# Designing a minibinder against a Coat F domain-containing protein

A methionine juts from a helix of the target, a Coat F domain-containing protein from Bacillota, and meets two helices of a 94-residue minibinder. Every structure and outcome here comes from computational prediction, and none has been confirmed by experiment.

Target sequence: MRQLTPVEVLSLAKLLEMETNALTVAQASLMAISDEQLKTMTQAGIAATQARVAGLQQFVVENKITTAGYGLEKQTQVSGEVQ

Starting binder: SSNENKLFLLKQKGPALRSMHNAFALMLAINPGLSDKAKKLFKDFGKSIDKFIERLEEADEASEEELEEKIEEVEEELEIAEEKLEEVSEELKQ

Co-folded model of the target and the binder:
């Protein structure tokens, strides 16, 4: 089991926060986008961001990183359903 | 090693910063009346991301002897990019 330093855990938390914030803005923006090309590009960007968040979450699990007290447990409410 | 963990996490910041830049681009696209200051700060943020990525590429090519120094340079550029991110964020709130 490899443990990250506190600075590295904070870096990871900030990374997830950035991705979560970007995702929130993009999801909210969809309702205001009328241009079909921009809407399609935005939906693709949302999917890519969700994939990166999932990958970071898997990295946390695989490395058994202790997240208590660092806010990593408060992940975005990603509600993308894969069919 | 510790340097390997740092470099790995720094490499993930590139796409994250680009995601934020894209989010700001969407806000500007759907609100075309936003100030010239907001547009300038958005552009400056984009340039800081480019510089950060350039330092990452240099660190990725660095020798074992140079790696720690190059990582410090990447971290300095990251701090600049994060400051620019906050400036855009604050301007877009008002």
């Amino acid at each position: 089991m490899r443990q990250l330093t506190p600075v590295e855990v904070l870096s990871l938390a900030k990374l997830l926060e950035m991705e979560t914030n970007a995702l929130t803005v993009a999801q909210a923006s969809l309702m205001a986008i009328s241009d079909e090309q921009l809407k399609t590009m935005t939906q693709a960007g949302i999917a890519a961001t969700q994939a990166r968040v999932a990958g970071l979450q898997q990295f946390v699990v695989e490395n058994k990183i202790t997240t208590a007290g660092y806010g990593l447990e408060k992940q975005t409410q990603v509600s993308g359903e894969v069919q | 090693s510790s340097n390997e963990n740092k470099l790995f996490l720094l490499k993930q910041k590139g796409p994250a910063l680009r995601s934020m830049h894209n989010a700001f681009a969407l806000m500007l696209a759907i609100n075309p009346g936003l100030s010239d200051k907001a547009k300038k700060l958005f552009k400056d943020f984009g340039k800081s991301i480019d510089k950060f990525i350039e330092r990452l590429e240099e660190a990725d090519e660095a020798s074992e002897e140079e790696l720690e120094e190059k990582i410090e340079e990447v971290e300095e550029e990251l701090e600049i990019a994060e400051e620019k991110l906050e400036e855009v964020s604050e301007e877009l709130k008002q």

That methionine is target Met18. The binder's first helix runs past it and makes most of the contacts, while the third helix reaches it from alongside. Each step makes one or two substitutions in the incumbent, the best design so far.

## Along the first helix and around target Met18

What happens when binder Phe8 to Ile and Ser19 to Phe are made together in the first helix? By the model, the design is far less likely to bind, and the starting sequence stays. Phe8 rested against target Phe59, and Ser19 hydrogen-bonded to target Glu19 and Arg52; the variant cannot be placed reliably. A bulky ring may not fit where the serine sat, although the loss of the ring at position 8 could also matter.

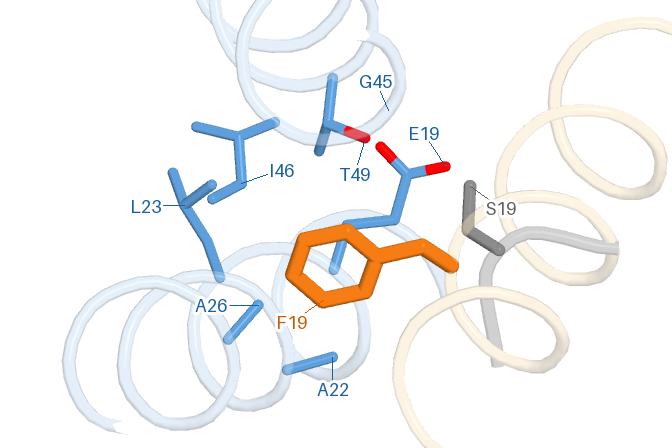
Binder Ser19 to Phe, with the old side chain gray, the new one orange, and target residues including Glu19, Ala22 and Thr49 blue. Throughout, dashed lines are the polar contacts of just the one model drawn; only those that persist from model to model count as bonds in the text.

How does binder Phe8 to Trp fare on its own? Predicted affinity rises, and this design becomes the incumbent. Both rings lie against target Phe59, so the partner is unchanged. The broader indole probably covers that hydrophobic surface more fully.

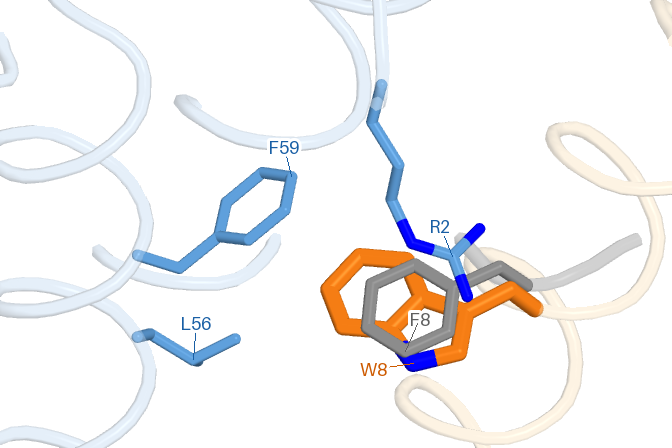
Binder Phe8 to Trp, near target Arg2, Leu56 and Phe59.

What follows from binder Met20 to Asn in the first helix, with Glu86 to Asp in the third? The pair is predicted to stabilize the complex, and both are kept. Met20 lay against target Met18, Asn21 and Ala22. Asn20 still touches Ala22 and hydrogen-bonds to the backbone of target Met18, while binder Ser19 loses its bond to target Glu19. Neither acid at position 86 makes a lasting contact at this stage. The short amide's backbone bond is a plausible source of the gain, but the two substitutions are not separated.

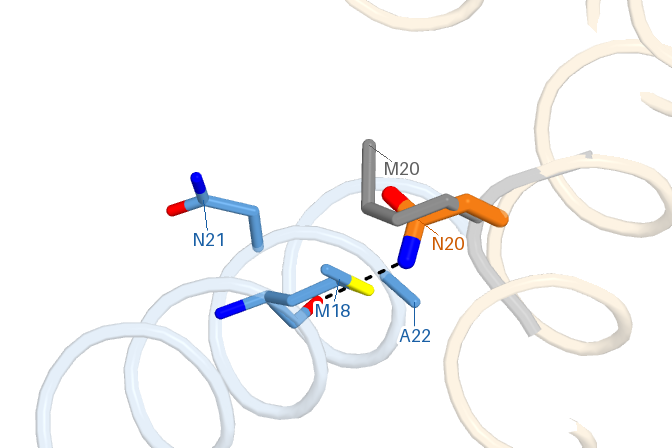
Binder Met20 to Asn, beside target Met18, Asn21 and Ala22.

What does binder Leu85 to Ala do in the third helix? It is expected to reduce affinity, so leucine stays. Leu85 reached target Met18, and alanine falls short of it. Binder Asn20 picks up contact with that methionine, but this apparently does not replace the hydrophobic cover from the third helix.

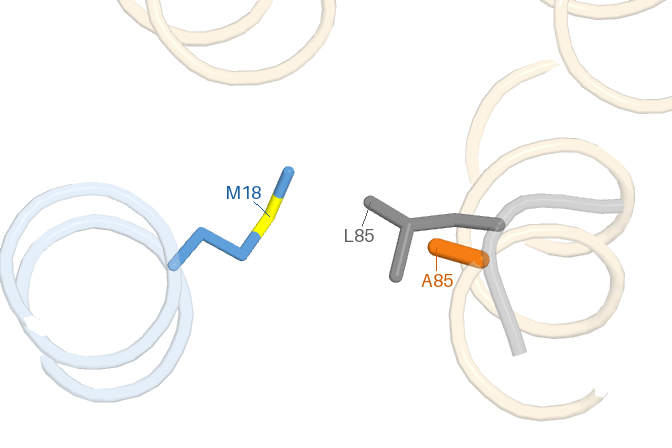
Binder Leu85 to Ala, with target Met18.

## From target Leu38 to Arg52

How does the complex respond to binder Leu26 to Phe, far along the first helix? Predicted affinity falls sharply, and the substitution is dropped. Leucine nestled among target Ala26, Ser29, Leu38 and Thr42, whereas phenylalanine keeps only Leu38. Both are hydrophobic, so shape is the likely issue: a branched side chain can settle where a rigid, flat ring cannot.

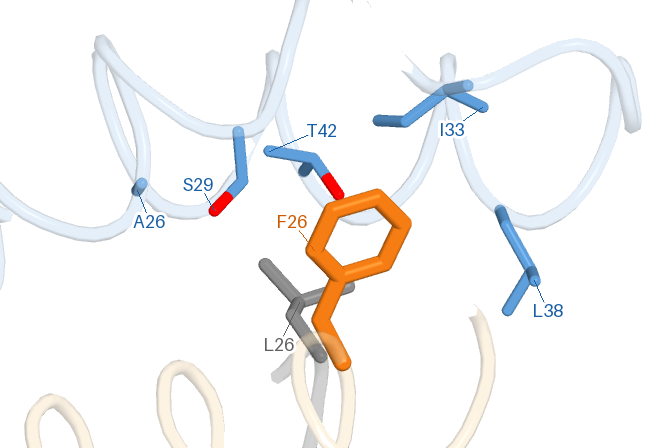
Binder Leu26 to Phe, among target Ala26, Ser29, Ile33, Leu38 and Thr42.

What is the effect of binder Ser19 to Ala, midway along the same helix? It is predicted to be beneficial and joins the incumbent. The serine was by now hydrogen-bonded to target Thr49 and Arg52; alanine only brushes those residues and target Glu19 and Ala22. The contacts alone do not explain the gain. Alanine favors helix formation and has no hydroxyl to strip of water, which may outweigh the lost bonds. Taken with the earlier phenylalanine variant, this suggests a spot suited to a small side chain.

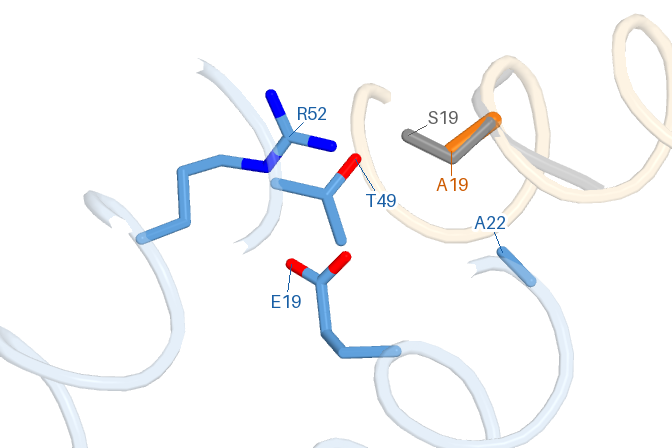
Binder Ser19 to Ala, facing target Glu19, Ala22, Thr49 and Arg52.

## The early turns of the first helix

What comes of binder Glu4 to Arg together with Leu9 to Tyr? The pair is predicted to be strongly deleterious and is discarded. Glu4 only grazed target Arg2, while Leu9 sat against target Glu8 and Leu12; the model finds no dependable arrangement for the variant. Tyrosine may crowd the leucine's site, or the new arginine may repel target Arg2, and this step cannot distinguish the two.

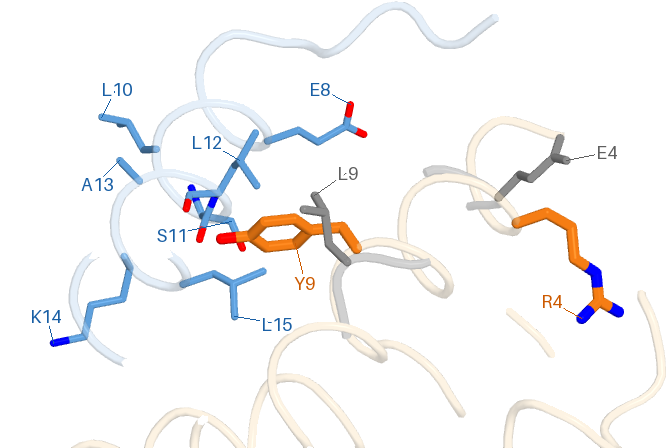
Binder Leu9 to Tyr and Glu4 to Arg, laid onto the earlier design's pose, with target residues including Glu8, Ser11, Leu12 and Leu15.

Where does binder Lys13 to Gln lead? The design is less likely to bind, by the model, and lysine remains. Lys13 hydrogen-bonded to both the side chain and backbone of target Ser11 and lay along target Leu15 and Met18. Glutamine retains only the Leu15 contact, and farther away binder Leu26 trades target Ala26 for Ile33. Lysine seems to suit the site by pairing a long nonpolar stem with a hydrogen-bonding tip.

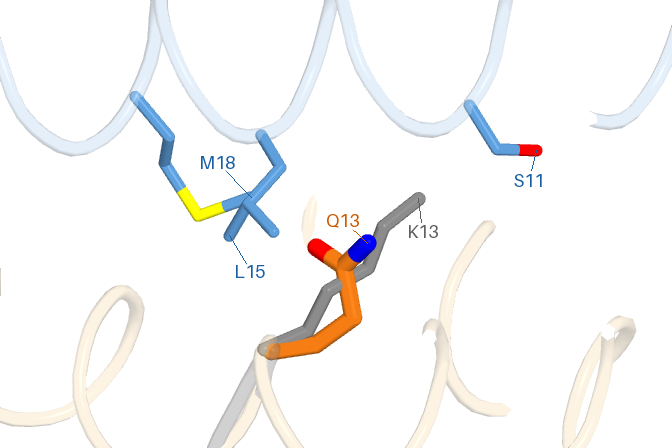
Binder Lys13 to Gln, beside target Ser11, Leu15 and Met18.

What about binder Pro15 to Ser, within the first helix? It is predicted to destabilize the complex greatly, so proline is retained. Either residue touches target Arg52, and the variant even adds a contact between binder Trp8 and target Leu56. The contacts do not account for the loss. One possibility is that proline imposes a bend that helps the helix follow the target's surface.

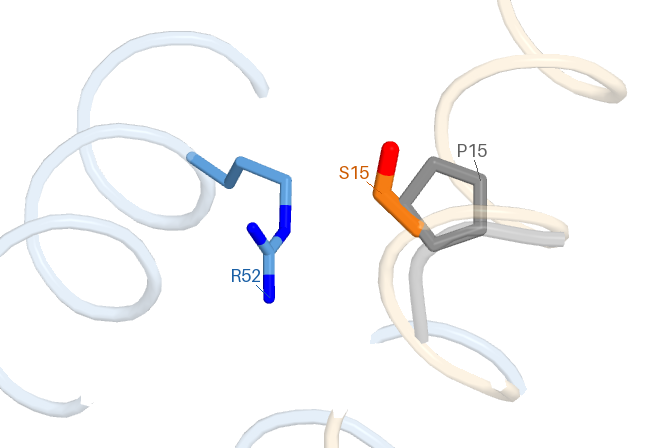
Binder Pro15 to Ser, next to target Arg52.

## The flanks near target Lys14 and Met41

How do binder Asn22 to Phe and Leu85 to Phe, in the first and third helices, fare together? They are expected to enhance affinity, and both are carried forward. Asn22 had no regular partner, but Phe22 meets target Leu38, Met41 and Thr42. Phe85 keeps the leucine's contact with target Met18 and extends to Lys14 and Asn21.

Elsewhere, binder Asn20 gains a hydrogen bond to the backbone of target Ala22, binder Leu26 reaches target Ile33, and binder Glu82 reaches target Met18. Binder Asn5 lets go of target Glu8, as binder Lys13 does of target Met18. Both rings plausibly bury more nonpolar surface, but neither can be credited alone.

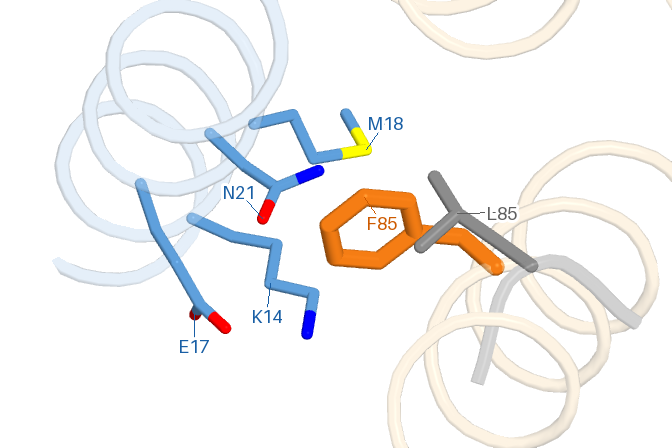
Binder Leu85 to Phe, with target Lys14, Glu17, Met18 and Asn21.

What if binder Phe22 to Asn and Asp86 to Glu restore two starting residues? Predicted affinity falls steeply, and the incumbent stands. Asn22 gives up the patch of target Leu38, Met41 and Thr42. Binder Leu26 also loses target Ile33 and binder Glu82 loses target Met18, though binder Lys13 settles against target Ser11. At position 86, either acid now forms a salt bridge with target Lys14 while lying near the like charge of target Glu17. That similarity points to the missing ring as the likelier cause, without excluding an effect of the acid's length.

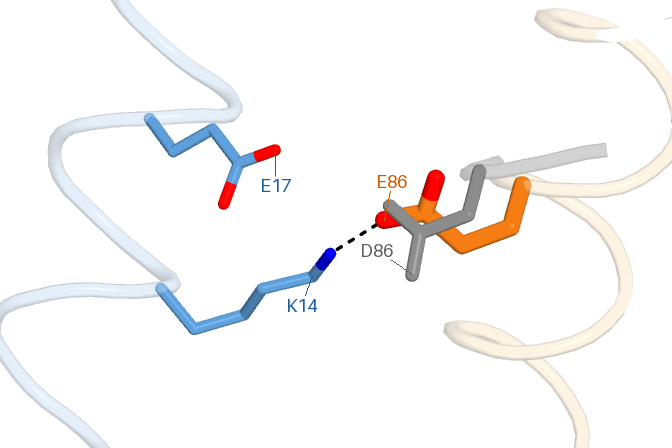
Binder Asp86 to Glu, near target Lys14 and Glu17.

How does binder Lys13 to Gln behave in the present incumbent? It is again predicted to be deleterious and is set aside. This time glutamine keeps a hydrogen bond to the side chain of target Ser11, along with the Leu15 contact, but misses the serine's backbone. The contacts of binder Leu26 with target Ile33 and binder Glu82 with target Met18 also disappear. Both glutamine variants lack the backbone bond, which suggests that lysine's reach matters.

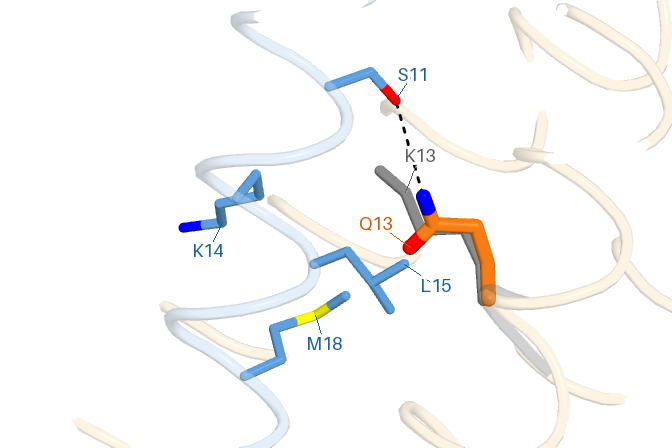
Binder Lys13 to Gln, with target Ser11, Lys14, Leu15 and Met18.

What results from binder Leu9 to Lys combined with Phe85 to Asn? The model makes binding far less likely, and neither is adopted. Leu9 covered target Glu8 and Leu12, and Phe85 covered target Lys14, Met18 and Asn21; no trustworthy complex emerges for the variant. Making both hydrophobic positions polar probably removes support from both contacting helices, though each one's share is unknown.

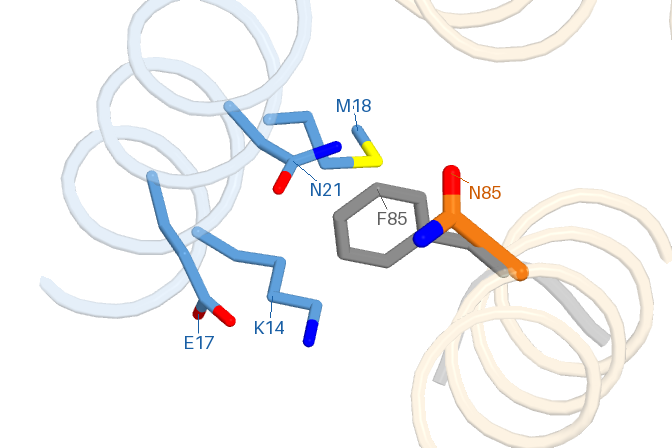
Binder Phe85 to Asn, laid onto the earlier design's pose, with target Lys14, Glu17, Met18 and Asn21.

## The rim and the second helix

What do binder Ser2 to Arg, at the start of the first helix, and Ser89 to Ala, in the third, bring? The pair is predicted to be neutral, leaving the incumbent in place. Position 2 exchanges a glancing contact with target Glu8 for one with target Arg2, and position 89 loses a faint touch on target Asn21. Both seem too peripheral to contribute much.

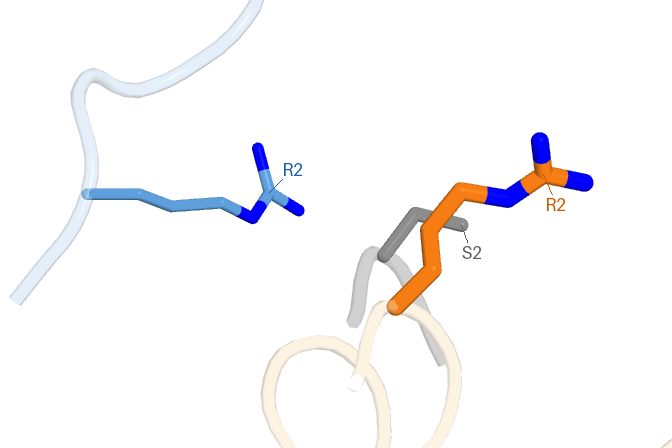
Binder Ser2 to Arg, near target Arg2.

And binder Ser2 to Lys with Asp86 to His? This combination is expected to reduce affinity severely and is not kept. Lysine skims target Glu8 much as serine did, but histidine loses the aspartate's salt bridge to target Lys14. Binder Glu82 also leaves that lysine, binder Lys13 loses its bond to the backbone of target Ser11, and binder Leu26 loses target Ile33, while binder Ala16 gains target Met18. Since a positive charge at position 2 was tolerated in the previous step, the lost acid is the more probable cause.

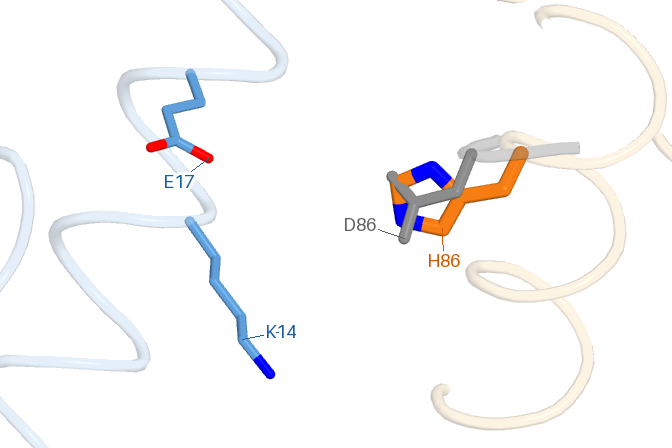
Binder Asp86 to His, beside target Lys14 and Glu17.

What does binder Glu54 to Lys, a charge reversal in the second helix, do? Predicted affinity is essentially unchanged, and the incumbent keeps glutamate. Neither side chain engages the target, which presumably explains why the charge matters so little.

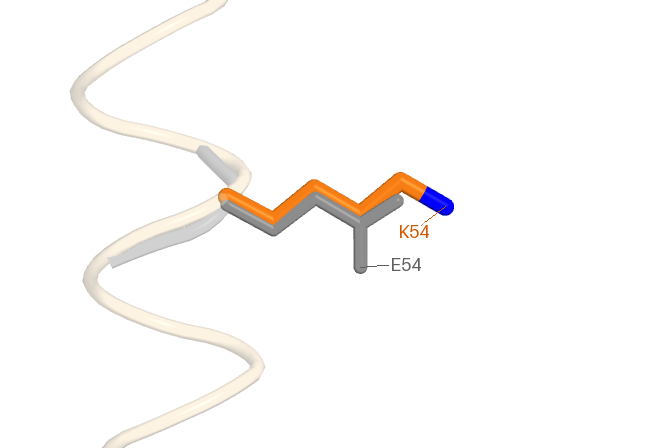
Binder Glu54 to Lys, with no target residue close enough to be drawn.

## The whole interface

The best design is the incumbent formed when the two phenylalanines entered together, and by the model it is far more likely to bind than the start. It carries Phe8 to Trp, Ser19 to Ala, Met20 to Asn, Asn22 to Phe, Leu85 to Phe and Glu86 to Asp.

Final binder: SSNENKLWLLKQKGPALRANHFAFALMLAINPGLSDKAKKLFKDFGKSIDKFIERLEEADEASEEELEEKIEEVEEELEIAEEKFDEVSEELKQ

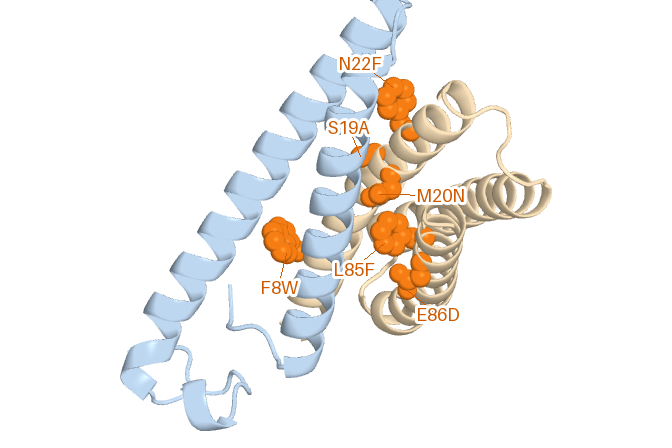
The final complex, with the target pale blue, the binder pale orange, and side chains that differ from the start as orange spheres.

The predictions favor a long first helix with hydrophobic anchors toward both ends. At one end, binder Trp8 meets target Phe59 and binder Leu9 meets target Leu12. At the other, binder Phe22 and the branched Leu26 share the patch around target Leu38 and Thr42. Between them, the preferred binder residues are a lysine at 13 that reaches target Ser11, proline at 15, a small alanine at 19, and an asparagine at 20 that bonds to the target's backbone.

From the third helix, the predictions favor a large hydrophobic residue at 85 over target Met18 and an aspartate at 86 beside target Lys14. The choices at binder positions 9, 20, 22 and 86, and of phenylalanine over leucine at 85, rest on paired substitutions and are less certain.

The single substitutions that the predictions argue against are glutamine at 13, serine at 15, phenylalanine at 26 and alanine at 85. More tentatively, they warn against bulk at 19, tyrosine or lysine at 9, asparagine at 22 or 85, and giving up the acid at 86.